# Editing a nanobody against an RlpA-like barrel protein

The target is an RlpA-like double-psi beta-barrel domain-containing protein from Hymenoscyphus: MQFPECILATLALSLPLASAFSGKATFYEPNGLGSCGQQLTADSGTVALSRSHDGNCGRTVRVNLNGRSVTAKVADACSGCVSDGIDLTKSKFLELGGNTGTASLSVSWDFV

The starting binder is a 121-residue nanobody: QVQLVETGGGSVQAGDSLTLSCAASERTDSIDAMGWYRQVPGKEREPVAALSLRWGITNYADSVEGRFTISRDNAKNTMYLRMSSLKPEDTAVYYCAAPEHLGGSGGYQYWGQGTQVTVSS

Backbone model:
Amino acid sequence: MQFPECILATLALSLPLASAFSGKATFYEPNGLGSCGQQLTADSGTVALSRSHDGNCGRTVRVNLNGRSVTAKVADACSGCVSDGIDLTKSKFLELGGNTGTASLSVSWDFV
Amino acid sequence: QVQLVETGGGSVQAGDSLTLSCAASERTDSIDAMGWYRQVPGKEREPVAALSLRWGITNYADSVEGRFTISRDNAKNTMYLRMSSLKPEDTAVYYCAAPEHLGGSGGYQYWGQGTQVTVSS
């Protein structure tokens, strides 16, 4: 007995946290052209990112809250979003556990 | 406020080409995309072509892909739609549009007044 060495703990410390962002998620109901050049609706399954995340059109994000996880394709820019805030199309916000009376959700997210 | 003005519409024969122009009233870095829609009387406006201004991504409706080309002249604040191999089904009022998204429930889509394209068989 007594090989409780930290070797496995050292490996675990190097992996899990480098890719996740934290921010507020809001929702919107687009009906028109998004900044990535795609026609969008509230059911497009897409996300708008802040200007600090420009250049990610077509990438997929995974958004996590309270054990729920949804994916959304980046298809728009949100000039009113700050830092790591995101704006989900309504269908994805509802999937994550929001409702139309919810101003925002505190989420973690990353590119996948 | 941005105003959009379309020009270049007209009457042509099937197989002809036309180029539409959309001039924006002012240069702005807050507009990230521009596009063309068309409307036949009694039907909803439908998207035709779009251009992401920051990243150069283009999208086309299936019915026009291969025949229409969207482009932009940054120096003139002008977007173009080159329409070739025109068909009678392309007859519509063509509108240019530019979105401005502010997050949440904010945002606005600017529209031009439209230009008529008529294609005779």

The target site combined strands, including Thr26 to Tyr28, Leu33 and Asp87, with loops carrying Ser35, Arg51, Cys57 and Ser79. The nanobody met it with all three binding loops (CDRs) and framework Tyr37. Numbering runs sequentially along each chain, without an antibody scheme.

Every structure and outcome here was computed, and nothing was measured. Each variant was compared with the baseline, the best design up to that point.

## Asp32Ile, Ala50Pro and Ile57Thr

Asp32Ile, Ala50Pro and Ile57Thr came out far behind in the prediction. Binder Asp32, in CDR1, had formed a salt bridge with target Arg51, which isoleucine cannot do. In CDR2, Ala50 had rested against target Leu33 and Gly37, and Ile57 against target Cys57. The variant could not be placed reliably, leaving its new contacts unknown.

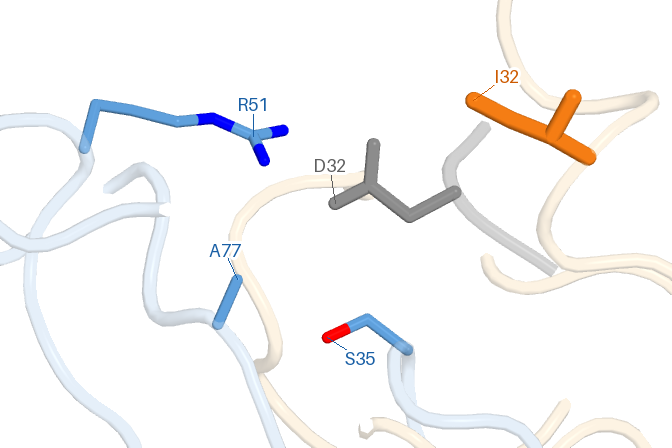
Asp32Ile (old side chain gray, new orange) is overlaid on the earlier pose near target Ser35, Arg51 and Ala77 (blue). The close-ups each come from a single predicted structure, whose polar contacts are dashed; a bond that most other predictions lack is treated as absent in the text.

## Ser30Asn, Ala50Pro and Pro99Thr

Ser30Asn, Ala50Pro and Pro99Thr were computed to be strongly unfavorable, with no dependable pose. Binder Ser30 had only grazed target Arg51, but Ala50 and CDR3's Pro99 both touched target Leu33. Moving prolines changes backbone geometry, which may have disturbed the fit around that leucine.

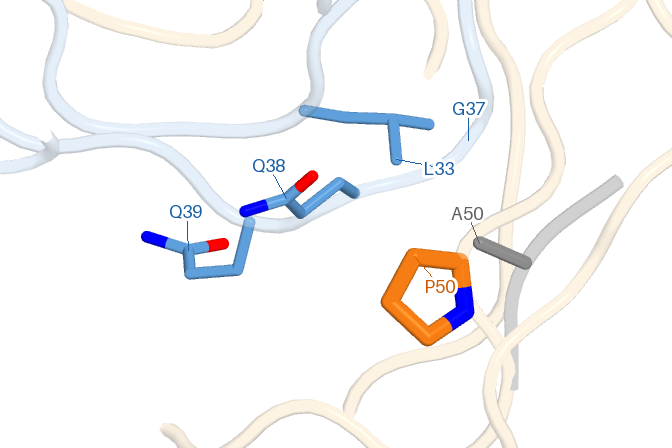
Ala50Pro is overlaid on the earlier pose beside target Leu33, Gly37, Gln38 and Gln39.

## Asp32Gln, Ala97Phe and Gln109Leu

With Asp32Gln, Ala97Phe and Gln109Leu, the model found binding much less likely and the pose uncertain. Glutamine lacks the charge that paired with target Arg51. In CDR3, leucine cannot repeat Gln109's hydrogen bond to the target's Leu33 backbone, while phenylalanine added bulk where Ala97 had just reached that residue.

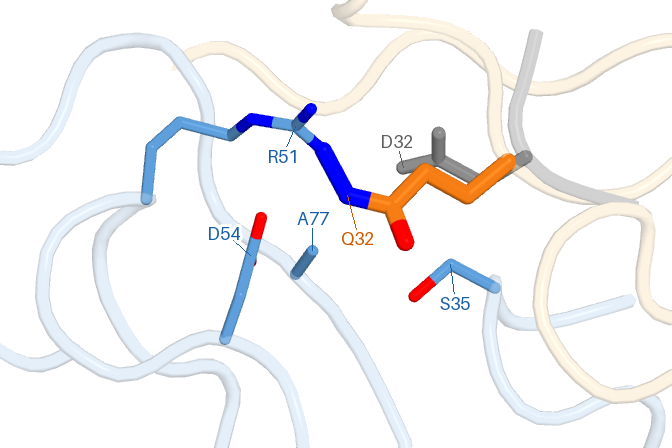
Asp32Gln is shown with target Ser35, Arg51, Asp54 and Ala77.

## Ala50Leu, Ile57Tyr and Gly104Met

Ala50Leu, Ile57Tyr and Gly104Met fell behind in the prediction. All three enlarged binder residues already in contact: Ala50 with target Leu33 and Gly37, Ile57 with Cys57, and Gly104, through its backbone, with Asp87. Crowding is plausible, though no trustworthy pose emerged to show it.

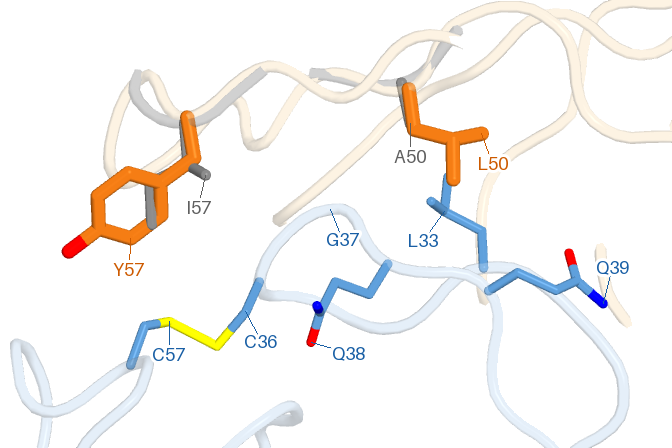
Ala50Leu and Ile57Tyr are shown near target Leu33, Gly37 and Cys57.

## Ala50Ile and Pro99Ile

The pair Ala50Ile and Pro99Ile was computed to be unfavorable and left the pose unresolved. Both binder positions had touched target Leu33. Isoleucine is a natural partner for leucine, so the result suggests that shape mattered here beyond hydrophobicity.

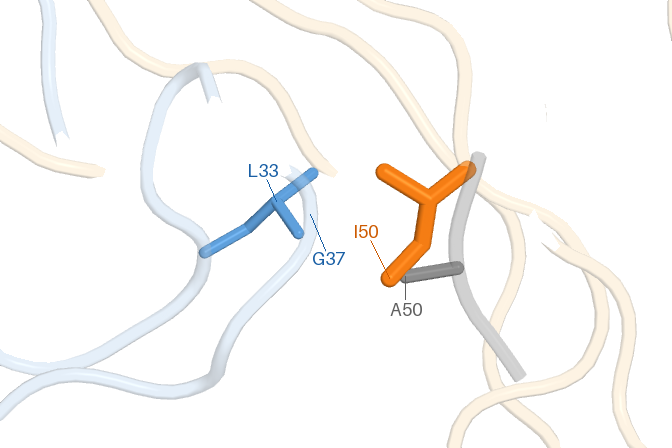
Ala50Ile is shown beside target Leu33 and Gly37.

## Asp32Thr and Asn59Leu

Asp32Thr with Asn59Leu was far less likely to bind, by the model, which found no convincing placement. Threonine removed the charge facing target Arg51. Leucine removed the amide through which CDR2's Asn59 had hydrogen-bonded to the target's Gly37 backbone. Either loss could have mattered.

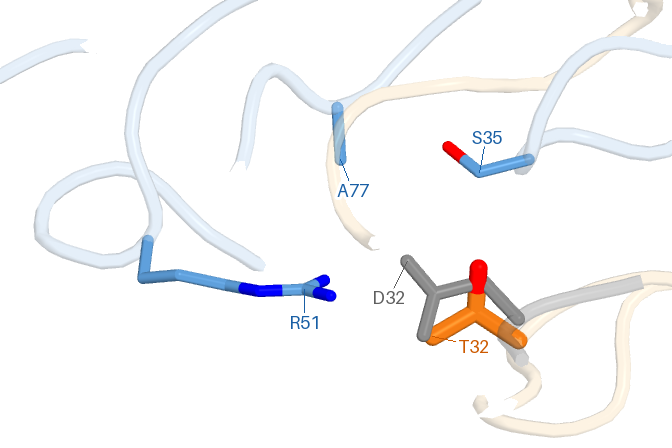
Asp32Thr is overlaid on the earlier pose near target Ser35, Arg51 and Ala77.

## Ala50Thr, Leu102Tyr and Gly104Ser

The prediction put Ala50Thr, Leu102Tyr and Gly104Ser far behind, without a reliable pose. Threonine brought a branched side chain to the position facing target Leu33 and Gly37. In CDR3, Leu102 had skimmed target Cys78 to Gly80, and Gly104 had bonded to Asp87. The old contacts do not single out a cause.

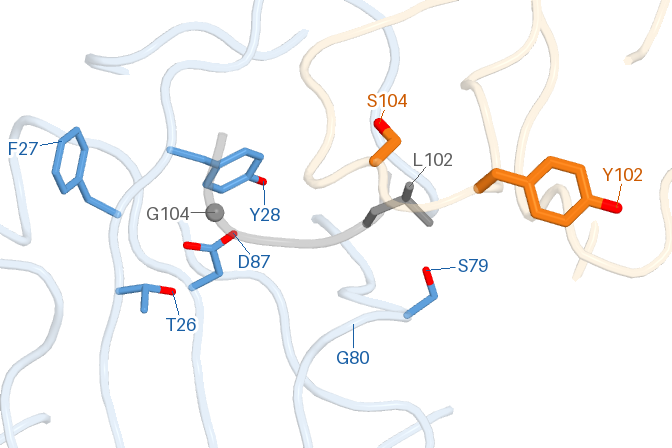
Gly104Ser and Leu102Tyr are overlaid on the earlier pose near target Tyr28, Ser79, Gly80 and Asp87.

## Ile57Leu, Pro99Ser and Ser105Asn

Ile57Leu, Pro99Ser and Ser105Asn proved strongly unfavorable in the computation, and the placement was uncertain. Leucine reshaped the side chain against target Cys57, while binder Ser105 had only brushed target Phe27. Serine at 99 gave up the rigid, nonpolar ring against target Leu33, perhaps loosening CDR3.

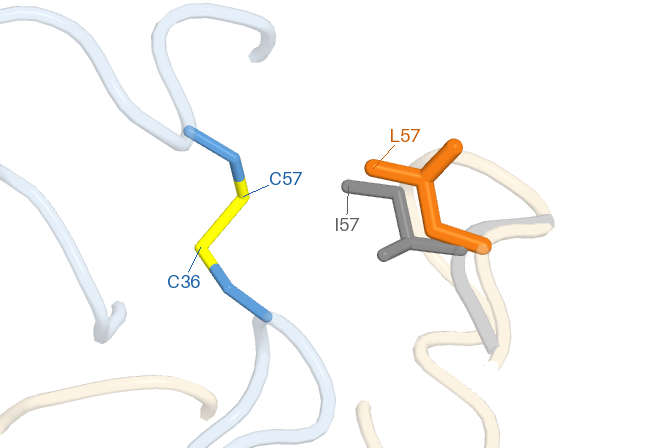
Ile57Leu is overlaid on the earlier pose beside target Cys36 and Cys57.

## Gly103Asp and Gly106Asn

Gly103Asp and Gly106Asn came out ahead in the prediction. In CDR3, Gly103 had made only glancing contact with target Cys78 and Asp87. Aspartate now lay against target Ser79, hydrogen-bonding to its side chain and backbone. Asn106 lightly touched target Tyr28 to Pro30, where glycine had no lasting contact.

The new bonds are a plausible explanation, although replacing two glycines may also have steadied the loop. Both edits entered the baseline.

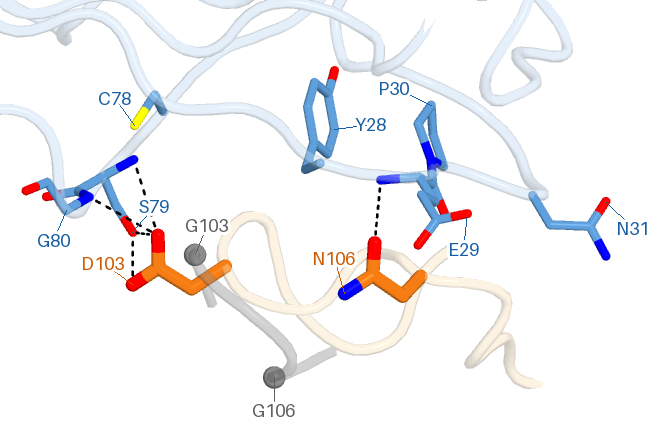
Gly103Asp and Gly106Asn are shown near target Tyr28, Pro30 and Ser79, with the old binder overlaid on the new pose.

## Ser52Tyr, Trp55Ile and Ser105Thr

By the model, Ser52Tyr, Trp55Ile and Ser105Thr made binding much less likely, with no credible pose. Binder Ser52 had hydrogen-bonded to the target's Ser35 backbone and touched Cys36, a spot probably too tight for tyrosine. Isoleucine offered less surface than Trp55 had spread over target Asp54, Gly55 and Cys57. Threonine added branching where Ser105 had paired backbones with target Asn31.

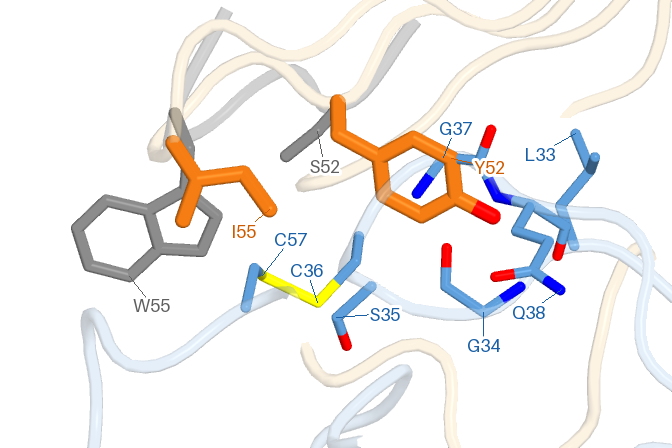
Ser52Tyr and Trp55Ile are overlaid on the earlier pose near target Ser35, Cys36 and Cys57.

## Asp29Glu, Arg54Leu and Asp103Lys

Asp29Glu, Arg54Leu and Asp103Lys finished far behind in the prediction. Binder Glu29 gained a backbone hydrogen bond to target Arg51. Leu54 relieved the repulsion between binder Arg54 and that arginine, but lost a salt bridge to target Asp54. Lys103 traded the bonds to target Ser79 for contact with Thr26, Cys78, Gly80 and Cys81. The lost polar pairings may have outweighed the gains.

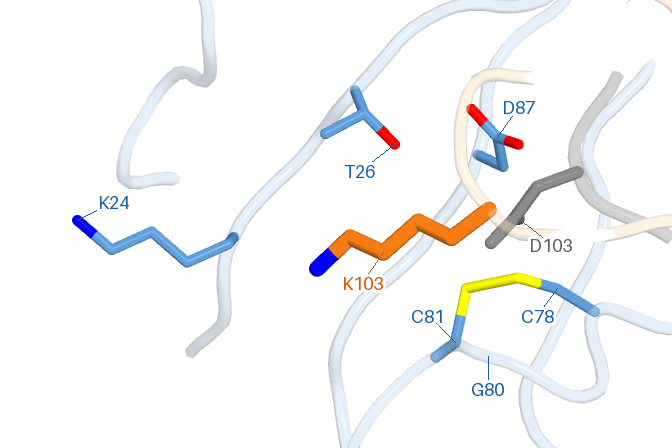
Asp103Lys is shown near target Thr26, Cys78, Gly80 and Cys81, with the old binder overlaid on the new pose.

## Trp55Gln and Asn59His

Trp55Gln and Asn59His came out about level in the prediction, so the baseline stayed. Binder Gln55 still touched target Gly55 and Cys57 and added backbone hydrogen bonds along Gly55 to Cys57, perhaps compensating for the missing ring. His59 kept asparagine's bond to the target's Cys36 backbone and lost the one to Gly37, leaning on Gly37 and Gln38 instead.

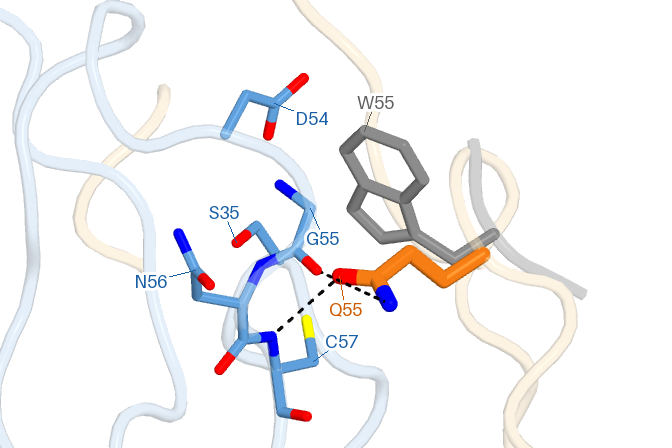
Trp55Gln is shown with target Ser35 and Asp54 through Cys57.

## Gly35Asn and Trp55Gly

The computed effect of Gly35Asn and Trp55Gly was strongly unfavorable, and no firm pose emerged. Asparagine added a polar group where CDR1's Gly35 had just reached target Leu33. Glycine at 55 could supply neither tryptophan's surface nor glutamine's side-chain bonds, probably leaving the target's Cys57 loop poorly covered.

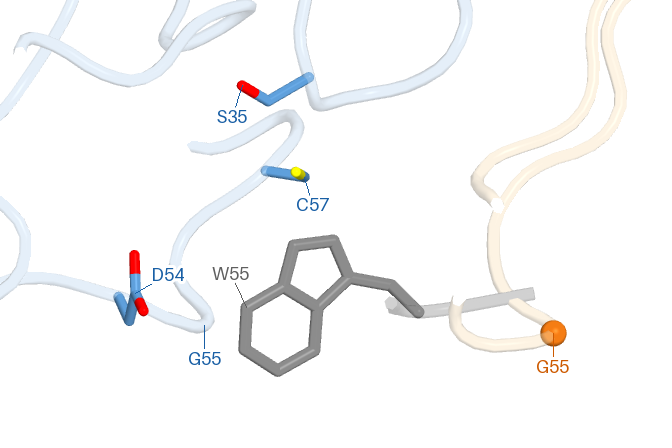
Trp55Gly is overlaid on the earlier pose near target Asp54, Gly55 and Cys57.

## Ser52Asn, Asn59Leu and Gly107Trp

Ser52Asn, Asn59Leu and Gly107Trp made binding more likely, by the model, and became the baseline. Where binder Gly107 had grazed target Asn31, tryptophan spread across Tyr28, Pro30, Asn31 and Gly32. Aromatic and proline rings are good partners for its broad face. Asn52 kept the bond to target Ser35, and Leu59 exchanged hydrogen bonds for contact with target Gly37 and Gln38.

The pose also shifted, so credit is hard to assign. Asn59Leu, earlier set back alongside Asp32Thr, was evidently tolerable here.

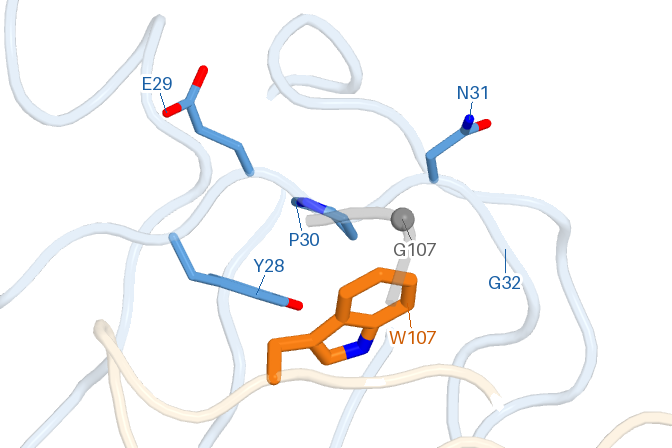
Gly107Trp is shown against target Tyr28 through Gly32, with the old binder overlaid on the new pose.

## Asn52Ser, Gly104Val and Tyr108Thr

Asn52Ser, Gly104Val and Tyr108Thr were computed to be favorable, and all were carried forward. The restored binder Ser52 regained contact with target Cys36. Val104 gave up glycine's backbone bond to target Asp87 but settled against Thr26, whose methyl group suits a compact nonpolar partner. Position 108 made no persistent contact before or after, so contacts do not explain any part it played.

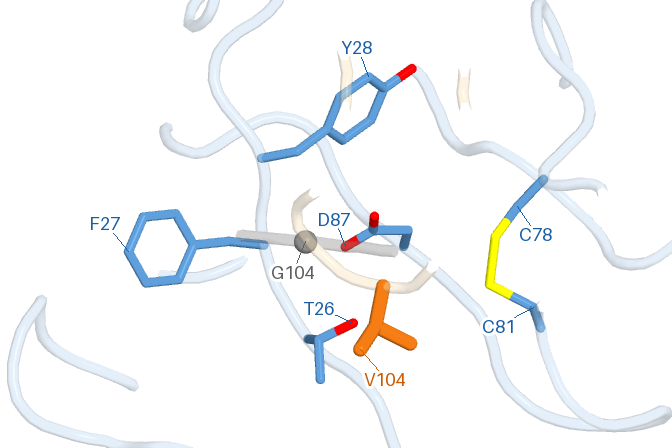
Gly104Val is shown near target Thr26, Tyr28 and Asp87.

## Ser52Asn, Val104Gly and Trp107Gly

Ser52Asn, Val104Gly and Trp107Gly dropped far behind in the prediction, with no reliable placement. Binder Val104 had touched target Thr26, while Trp107 had covered the Tyr28 patch and hydrogen-bonded to the Leu33 backbone. Asn52 and Gly104 had coexisted in the previous baseline, which points toward the missing tryptophan, though Thr108 also differed from that design.

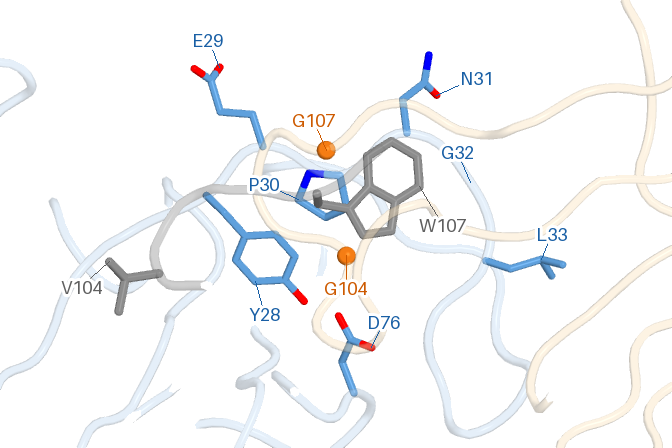
Trp107Gly and Val104Gly are overlaid on the earlier pose near target Tyr28, Pro30, Asn31 and Leu33.

## The resulting design

The best design carried Asn59Leu, Gly103Asp, Gly104Val, Gly106Asn, Gly107Trp and Tyr108Thr. It came out far ahead of the start in the prediction, with a confidently modelled interface.

Its sequence: QVQLVETGGGSVQAGDSLTLSCAASERTDSIDAMGWYRQVPGKEREPVAALSLRWGITLYADSVEGRFTISRDNAKNTMYLRMSSLKPEDTAVYYCAAPEHLDVSNWTQYWGQGTQVTVSS

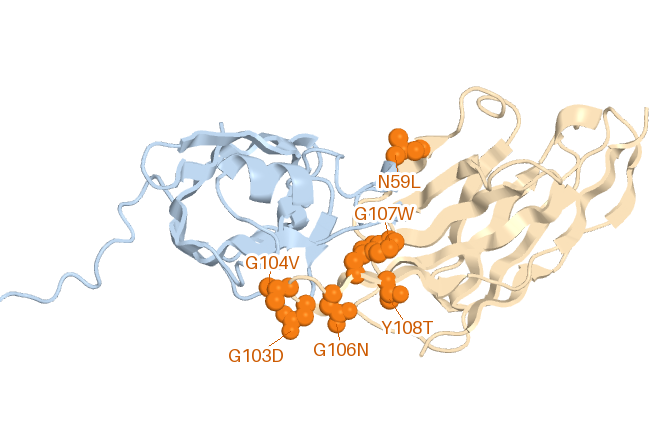
The final complex shows the target in pale blue, the binder in pale orange and the changed side chains as orange spheres.

## What this target wants

The predictions favored a CDR3 with a broad aromatic at 107 over target Tyr28 and Pro30, and a compact nonpolar residue at 104 against Thr26. Binder His101, never edited, touched target Tyr28 and hydrogen-bonded to Asp76, Ser79 and Asp87. Aspartate at 103 fared better than lysine, although its bonds to target Ser79 did not persist in the final model.

Elsewhere, the predictions favored acidic Asp32 opposite target Arg51, Pro99 against Leu33, and small Ala50 beside Gly37. Ser52 and Gln109 supplied hydrogen bonds to the target backbone, Ile57 and Leu59 supplied nonpolar contact, and framework Tyr37 met target Leu33 and Gln39. Position 55 accepted tryptophan or hydrogen-bonding glutamine.

The changes to avoid, by the model, were neutralizing binder position 32, replacing Ala50, Ile57 or Pro99, putting a bulky ring at 52, and stripping 55 or 107 to glycine. Because edits always came in groups, these preferences are inferences from combinations.